Antibody Fv design against a bacterial core-binding domain

A histidine just past the end of a helix sat at the center of this site, surrounded by loops from both antibody chains. It belonged to the target, a bacterial core-binding (CB) domain-containing protein. None of these binders was made or tested, so all structures and binding effects are predictions.

Target sequence: MSALLRTKFTNHMTLRGFSPKTKEAYIGTVARLAGYFHKSPDRLSNDQIQAYLLHLINERKLAWSSVNVVFSGLRCFYSNVLKWDKTLFHIPPRSGQKKLPKLLSLEQVHRKLKATAYKKIN

Starting Fv: VH: QVQLKESGPGLVQPSQTLSLTCTVSGFSLTDHAVNWVRQATGRGLEWMGGVAPAGDKHYNSALKSRLTITRDTSKSQVFLKMHSLQSEDTATYYCARVEFDVDTEIFYMDAWGQGTTVTVSS VL: DIQMTQSPASLSASLGETVTIECRASEDIDGDLAWYQQKPGKSPQLLIYNADKLHTGVPSRFSGSGSGTQYSLKINSLQSEDVASYFCQHSDYDEGTFGGGTKLELK

In silico complex, binder last:
């Protein structure tokens, strides 16, 4: 992340009254995302951020609370520093909420394929 | 114990394509980037390119037109192909693991292979 | 593109001496600099990252310093195993640039 983006994010979080520990965690979250792709975070798409969150769940096997900190930090950065109108990446609900049956809809699969094709341009 | 090992032909003819393999152990290619670096006699180290944990590739602009880096994460292998070899491509070729320091956001190569020497001669 | 200029190109020193190797960037790199050691016939090894942080297992006689465009590697109390070539490197997301190297020999 550029020094400019880091400063903007830090200043935003200070103005929101975030603790030093939360600011450090959120800065680290954006840094790790950028390191995962070897790209500045302002060049990443919703689909790339979603793939990163999925990587944390499936490959790194992080606990839900840890993934939620990452998700919260990324939503904060993209919404407030990069000024995205809305973020389209998500994580599953905490395991205490059960929804049956748990099947991916055809609509969800098509959405994922469409977003992947869209990203190849940039 | 992190290990990287380069393999490939030691002698190639001009205009041929170089194919090298980097086999890694002790880490996942989805967790660390891998760079290719070469060292010609009488010249220093030259970064050639790399592949990010996400699979994105980055190339030295001077080599980009004839260089392709790919990987097979299930086999823990990274591949280098370089077309149109010339005598100036005679070098020792290294692969190296990239580490990322979250606090400073610095990339550095903390583990290197032993290198493989490639001679391009008529 | 950032250029890294390393000096001297070669250096001779006696055991126990303190030596300094310089690295100059064409632009401010804000401490994004690593130092590598390459002993004769061996692959490079990381010494220092972030300009001044020692990699695990590197003897404390090595130190790095600098800021902006000017960086230094210092070797206190030179030992025979320090005979090597030394390289600085700046890297970012899209590329890495090495200095030209400094070959250190015993006198």
């Amino acid at each position: 992340m550029s020094a400019l983006l880091r400063t903007k994010f830090t200043n935003h979080m200070t103005l929101r009254g975030f603790s030093p520990k939360t600011k450090e965690a959120y800065i680290g979250t954006v840094a790790r995302l950028a390191g995962y792709f070897h790209k500045s975070p302002d060049r990443l798409s919703n689909d790339q951020i979603q793939a990163y969150l999925l990587h944390l769940i499936n490959e790194r096997k992080l606990a839900w609370s840890s993934v939620n900190v990452v998700f919260s930090g990324l939503r904060c950065f993209y919404s407030n520093v990069l000024k995205w109108d809305k973020t389209l990446f998500h994580i599953p609900p905490r395991s205490g909420q059960k929804k049956l049956p748990k099947l991916l809809s055809l609509e969800q699969v098509h959405r994922k394929l469409k977003a992947t094709a869209y990203k190849k341009i940039n | 114990q992190v290990q990287l090992k380069e393999s490939g032909p030691g002698l190639v003819q001009p205009s041929q394509t170089l194919s090298l393999t980097c086999t890694v152990s002790g880490f996942s290619l989805t967790d660390h980037a891998v760079n290719w670096v070469r060292q010609a006699t009488g010249r220093g180290l030259e970064w050639m390119g790399g592949v990010a944990p996400a699979g994105d590739k980055h190339y030295n602009s001077a080599l980009k037109s004839r260089l392709t880096i790919t990987r097979d994460t299930s086999k823990s292998q990274v591949f280098l192909k370089m077309h149109s070899l010339q005598s100036e491509d005679t070098a020792t070729y290294y692969c190296a693991r990239v580490e990322f320091d979250v606090d400073t956001e610095i990339f550095y190569m903390d583990a290197w292979g032993q290198g493989t020497t490639v001679t391009v001669s008529s | 593109d950032i250029q890294m200029t390393q000096s001297p190109a070669s250096l001779s020193a006696s055991l126990g001496e303190t030596v300094t190797i310089e690295c100059r960037a064409s632009e401010d790199i804000d401490g994004d600099l690593a130092w590598y050691q390459q002993k004769p016939g061996k692959s490079p090894q990381l010494l220092i990252y972030n300009a001044d942080k020692l990699h695990t297992g590197v003897p404390s006689r090595f130190s790095g310093s600098g800021s902006g465009t000017q960086y230094s590697l210092k070797i206190n109390s030179l030992q025979s195993e320090d005979v090597a070539s030394y390289f600085c490197q700046h890297s970012d997301y899209d590329e890495g640039t090495f200095g030209g190297g400094t070959k250190l020999e015993l006198k």

Binder residues carry H: or L: for the heavy or light chain, numbered sequentially along each. Target residues, such as that histidine, H38, have no prefix. Each trial modified the best design so far, the incumbent, and was compared with it.

Trial 1 combined E to N at position H:105 with F to Y at position H:107, both in CDR-H3. The glutamate had formed a salt bridge with R6, hydrogen-bonded to the M1 backbone and touched A31, while the phenylalanine lay against G35 and H38. In this variant, the predicted hold on the target was far weaker. H:Y107 gained a hydrogen bond to the A34 backbone, but H:N105 hardly reached its neighbors. Losing the glutamate's polar contacts was a plausible cause, though neither change was isolated.

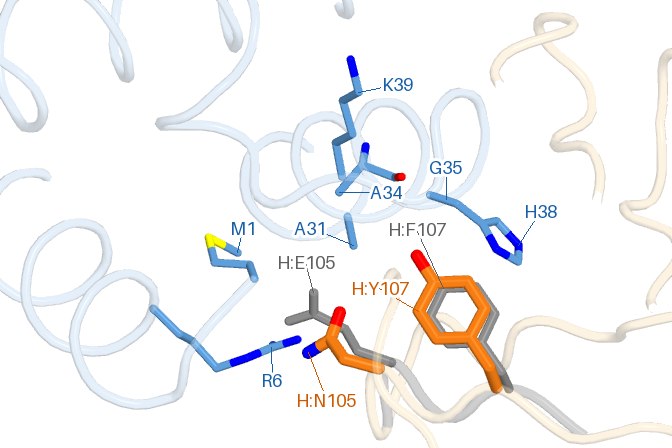
E to N at H:105 and F to Y at H:107 near R6, A34 and H38, with old side chains gray, new ones orange and target residues blue. Here and below, any dashes link polar atoms that lie close in one sampled model; the discussion ignores those that don't recur across predictions.

Trial 2 changed F to S at position H:107, removing the ring beside G35 and H38. The prediction flagged it as probably indistinguishable from the incumbent, which stayed. Serine only grazed H38, suggesting that the ring contributed little overall.

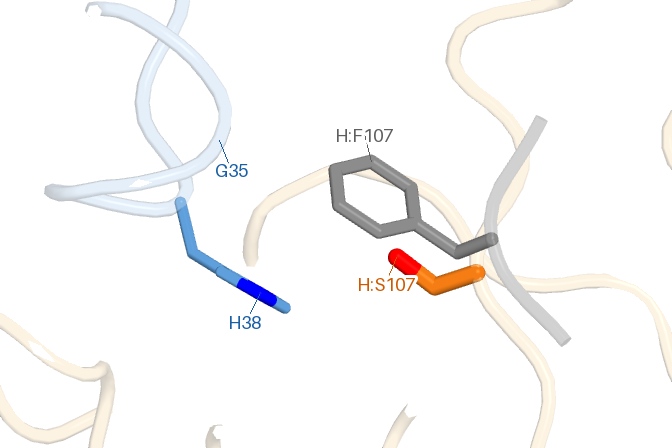
F to S at H:107, with G35 and H38.

Trial 3 paired P to K at position H:53, in CDR-H2, with F to L at position H:100, in CDR-H3. The proline had rested on Y36, the phenylalanine on A31 and G35. Once both were introduced, the modelled interaction weakened greatly. H:K53 made a backbone hydrogen bond with Y36, but H:L100 scarcely met the helix, and the salt bridge from H:D56 to K39 disappeared. Either change could have been responsible.

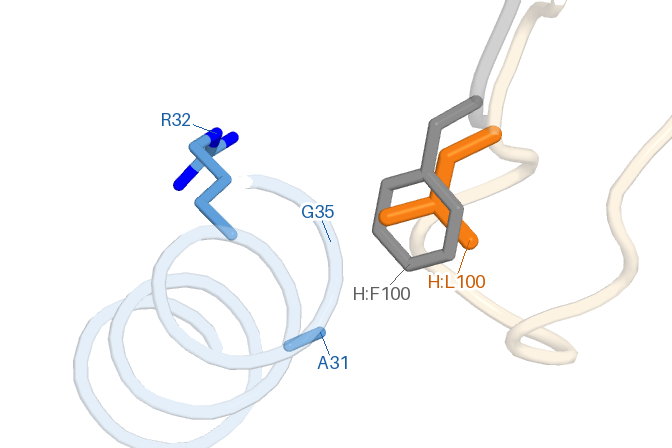
F to L at H:100, with A31, R32 and G35.

Trial 4 changed V to L at position H:98, a CDR-H3 residue that only brushed H38. Compared with the incumbent, it produced looser predicted binding. Leucine made fuller contact with H38, so the contacts alone did not explain the loss.

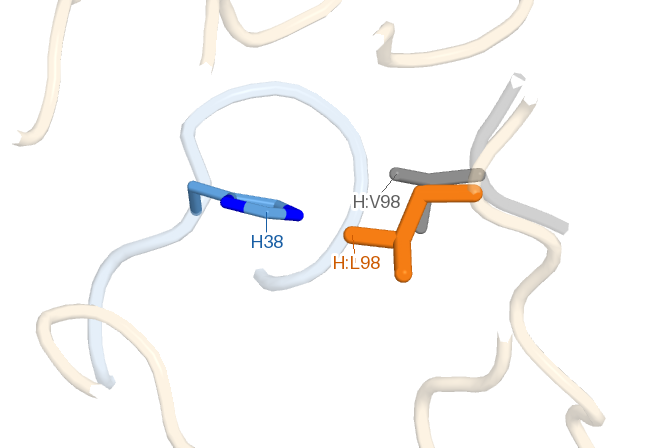
V to L at H:98, beside H38.

Trial 5 combined A to L at position H:54, in CDR-H2, with F to Y at position H:100. The alanine had nestled against Y36 and F37, its backbone hydrogen-bonded to that of Y36, and the phenylalanine had covered A31 and G35. The variant showed a large loss in computed affinity. No reliable pose emerged, leaving no contacts to interpret.

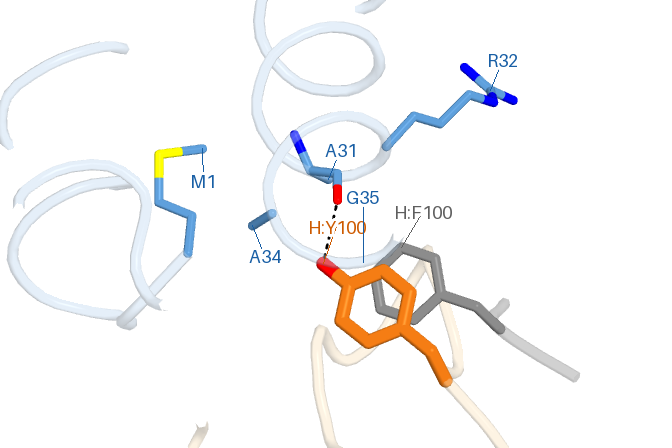
F to Y at H:100, with M1, A31 and G35.

Trial 6 changed P to H at position H:53, against Y36. With histidine there, the design was predicted to rank far below the incumbent. The pose was again uncertain. Proline's compact ring may have shaped this turn in a way that histidine, and perhaps the earlier lysine, could not.

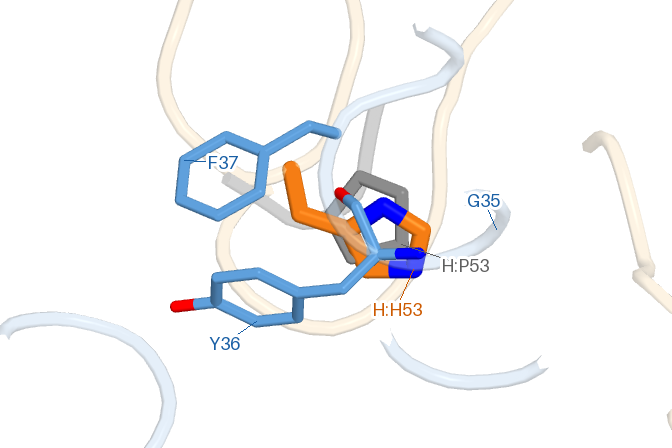
P to H at H:53, with G35, Y36 and F37.

Trial 7 changed F to Y at position H:100 alone, over A31 and G35. In this variant the predicted hold was stronger, and it became the incumbent. Tyrosine kept the ring contacts and added a hydrogen bond to the A31 backbone, the likely source of the gain. This also implicated H:L54 in the trial 5 loss.

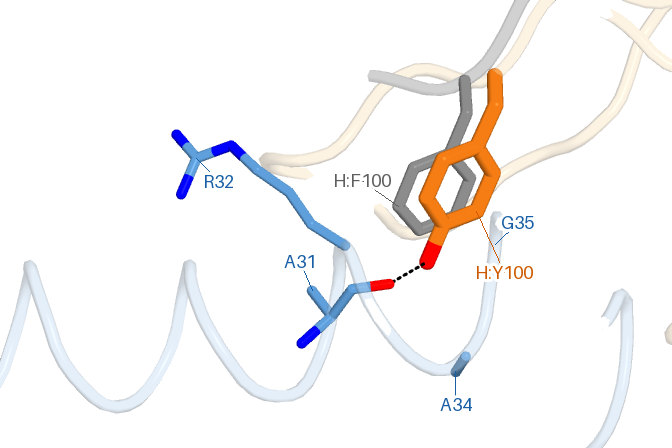
F to Y at H:100, with A31, A34 and G35.

Trial 8 changed G to T at position L:96, a CDR-L3 residue with no persistent target contact. It was flagged as probably tighter in the model and was carried forward. Threonine made no lasting contact either. It might have steadied the loop, but the contacts offered no explanation.

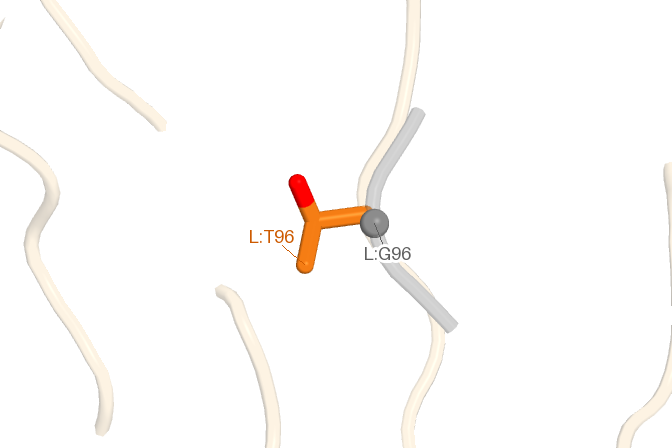
G to T at L:96, with no target residue near enough to draw.

Trial 9 changed F to I at position H:107, next to G35 and H38. Once isoleucine was in, the predicted interaction weakened. It touched H38 but lost G35. Since serine had given up more without penalty, the branched shape was a likelier problem than the missing contact.

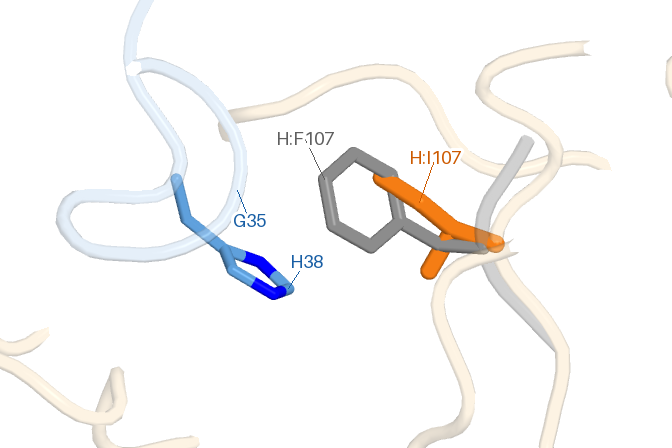
F to I at H:107, with G35 and H38.

Trial 10 changed Y to S at position L:93, in CDR-L3. The tyrosine had spanned A34, H38, K39 and S40, with hydrogen bonds to the M1 backbone and, through its own backbone, to H38. The change produced looser computed binding than the incumbent's. Serine bonded to the S40 backbone and L:D92 to H38, which apparently could not replace the ring's broad coverage.

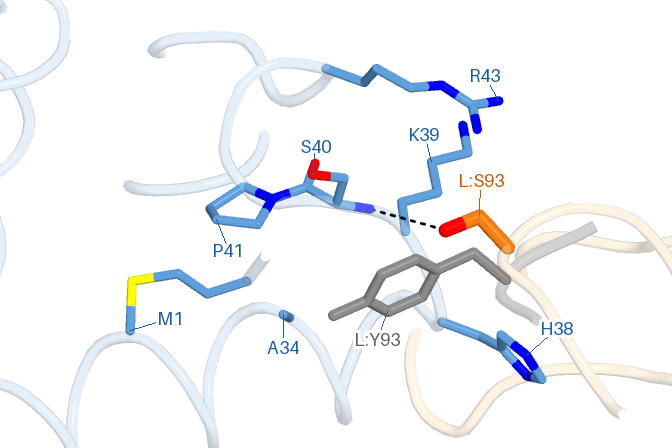
Y to S at L:93, with M1, A34, H38, K39 and S40.

Trial 11 changed E to W at position H:105, the partner of M1, R6 and A31. Predicted affinity was essentially unchanged, and the incumbent stayed. The pose shifted as tryptophan reached a largely hydrophobic patch including L5, F9, I27, V30 and F77. H:Y100 traded A31 for H38, and the salt bridges to R6 and K39 were lost, so gains and losses probably cancelled.

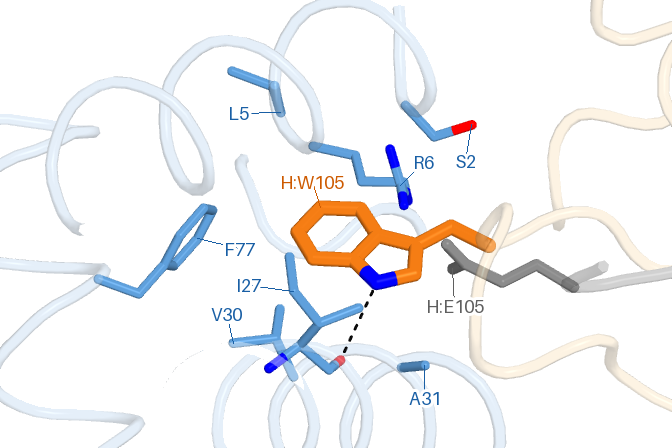
E to W at H:105, with L5, R6, I27, V30 and F77.

Trial 12 changed A to L at position H:52, which sat against F37 in CDR-H2. With leucine, the binder was expected to rank far below the incumbent. The side chain met H38 instead, and H:A54, H:D56 and H:H58 lost their polar links to Y36, K39 and H38, respectively. The added bulk seemed to dislodge the loop.

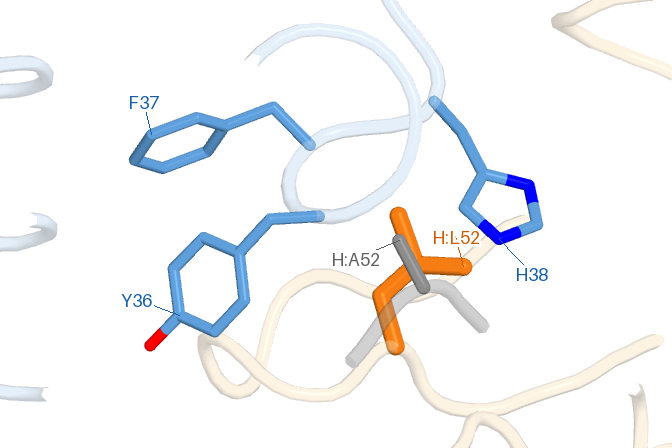
A to L at H:52, with Y36, F37 and H38.

Trial 13 changed D to E at position H:56, the CDR-H2 partner of K39. The variant's predicted hold was about the same, and it was not kept. Glutamate preserved the salt bridge, presumably because the flexible lysine accommodated either length.

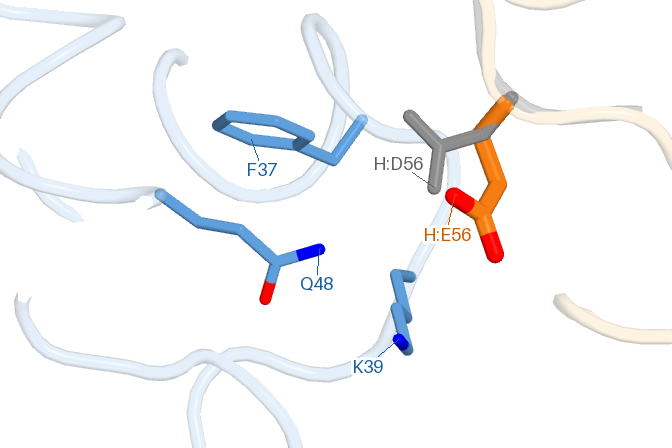
D to E at H:56, with F37, K39 and Q48.

Trial 14 changed A to I at position H:54, beside Y36 and F37. The prediction flagged it as probably much looser than the incumbent. Isoleucine still touched both, but the backbone hydrogen bond to Y36 vanished, along with contacts from H:A52, H:P53 and H:H58. A small residue here likely let the backbones approach, which also fit trial 5.

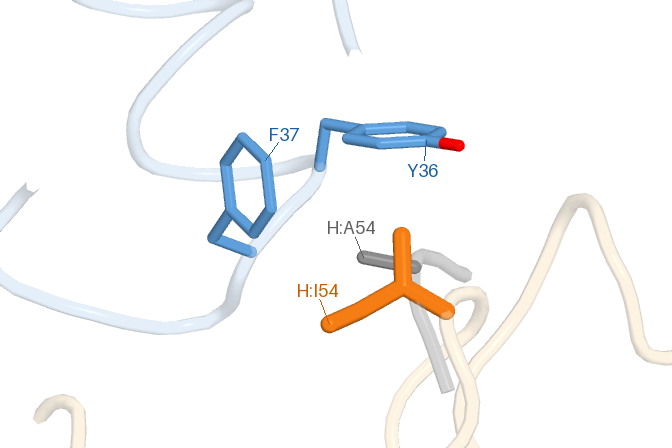
A to I at H:54, with Y36 and F37.

Trial 15 combined D to N at position H:56 with H to Y at position H:58, both in CDR-H2. The aspartate had paired with K39, and the histidine had touched H38 and hydrogen-bonded to its backbone. Once both were introduced, the modelled interaction strengthened, giving a new incumbent. H:N56 lost the salt bridge but lay against F37 and bonded to its backbone, while H:Y58 met H38 without the hydrogen bond. A snug neutral contact may have outweighed the charge pair, though neither change could be credited separately.

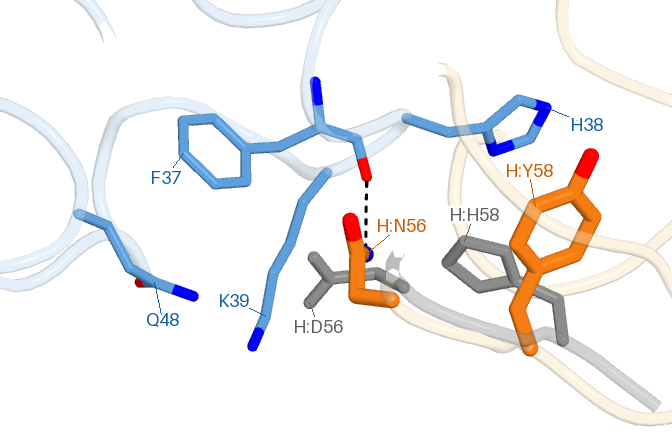
D to N at H:56 and H to Y at H:58, with F37, H38 and K39.

Trial 16 changed E to Y at position H:105, again beside M1, R6 and A31. Against the incumbent, this produced looser predicted binding. Tyrosine kept those neighbors and hydrogen-bonded to R6, but lost the salt bridge and the M1 backbone bond, apparently without tryptophan's compensating hydrophobic reach.

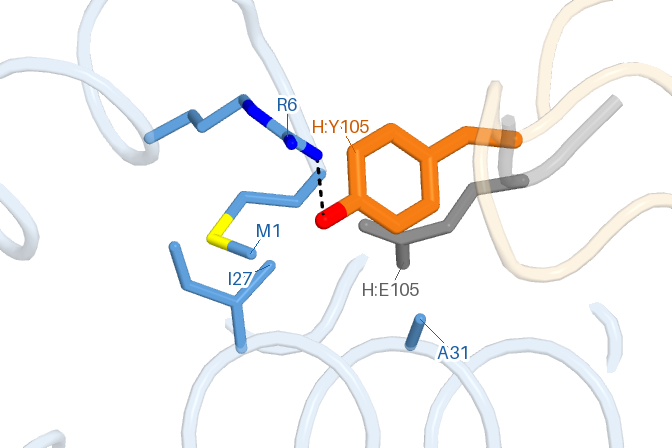
E to Y at H:105 near M1, R6, I27 and A31, with the old binder laid onto the new pose.

Trial 17 changed Y to G at position H:100, removing the ring over A31 and G35 and its hydrogen bond. The variant showed a large loss in computed affinity. Glycine made no stable contact, and H:V102 lost touch with R32, suggesting that the ring had also helped seat CDR-H3.

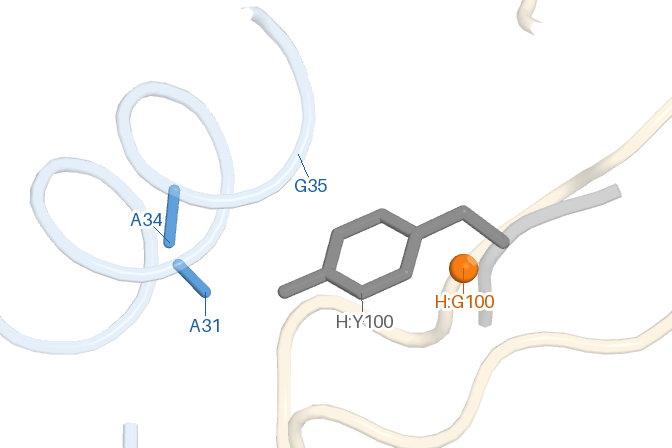
Y to G at H:100, with A31, A34 and G35.

The best design was the incumbent from trial 15, carrying H:N56, H:Y58, H:Y100 and L:T96. It was predicted to bind far better than the start, with a confidently modelled interface.

Final Fv: VH: QVQLKESGPGLVQPSQTLSLTCTVSGFSLTDHAVNWVRQATGRGLEWMGGVAPAGNKYYNSALKSRLTITRDTSKSQVFLKMHSLQSEDTATYYCARVEYDVDTEIFYMDAWGQGTTVTVSS VL: DIQMTQSPASLSASLGETVTIECRASEDIDGDLAWYQQKPGKSPQLLIYNADKLHTGVPSRFSGSGSGTQYSLKINSLQSEDVASYFCQHSDYDETTFGGGTKLELK

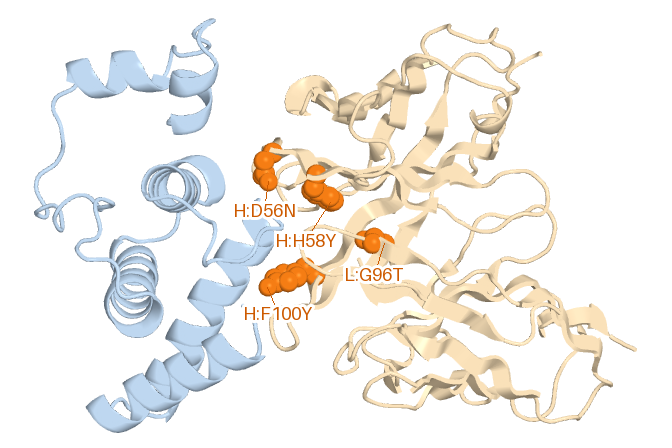
The final complex, with the target pale blue, the binder pale orange and side chains that differ from the start as orange spheres.

Overall, the predictions favored a compact CDR-H2 against Y36 and F37, with alanine at H:52 and H:54 and proline at H:53. Every design with more bulk at those positions fared far worse. Farther along that loop, they favored asparagine at H:56 and tyrosine at H:58 as a pair, facing F37 and H38.

They also favored tyrosine at H:100, lying over the small helix residues A31 and G35, and at L:93, covering the loop from H38 to S40. Glutamate at H:105 suited R6 and M1, with tryptophan a comparable alternative in a shifted pose. Threonine at L:96 helped without a steady contact, while the salt bridge from L:D94 to R43 persisted but was never probed. H:107 accepted phenylalanine or serine. The predictions argued against isoleucine there, leucine at H:98, tyrosine at H:105, and removing the rings at H:100 or L:93.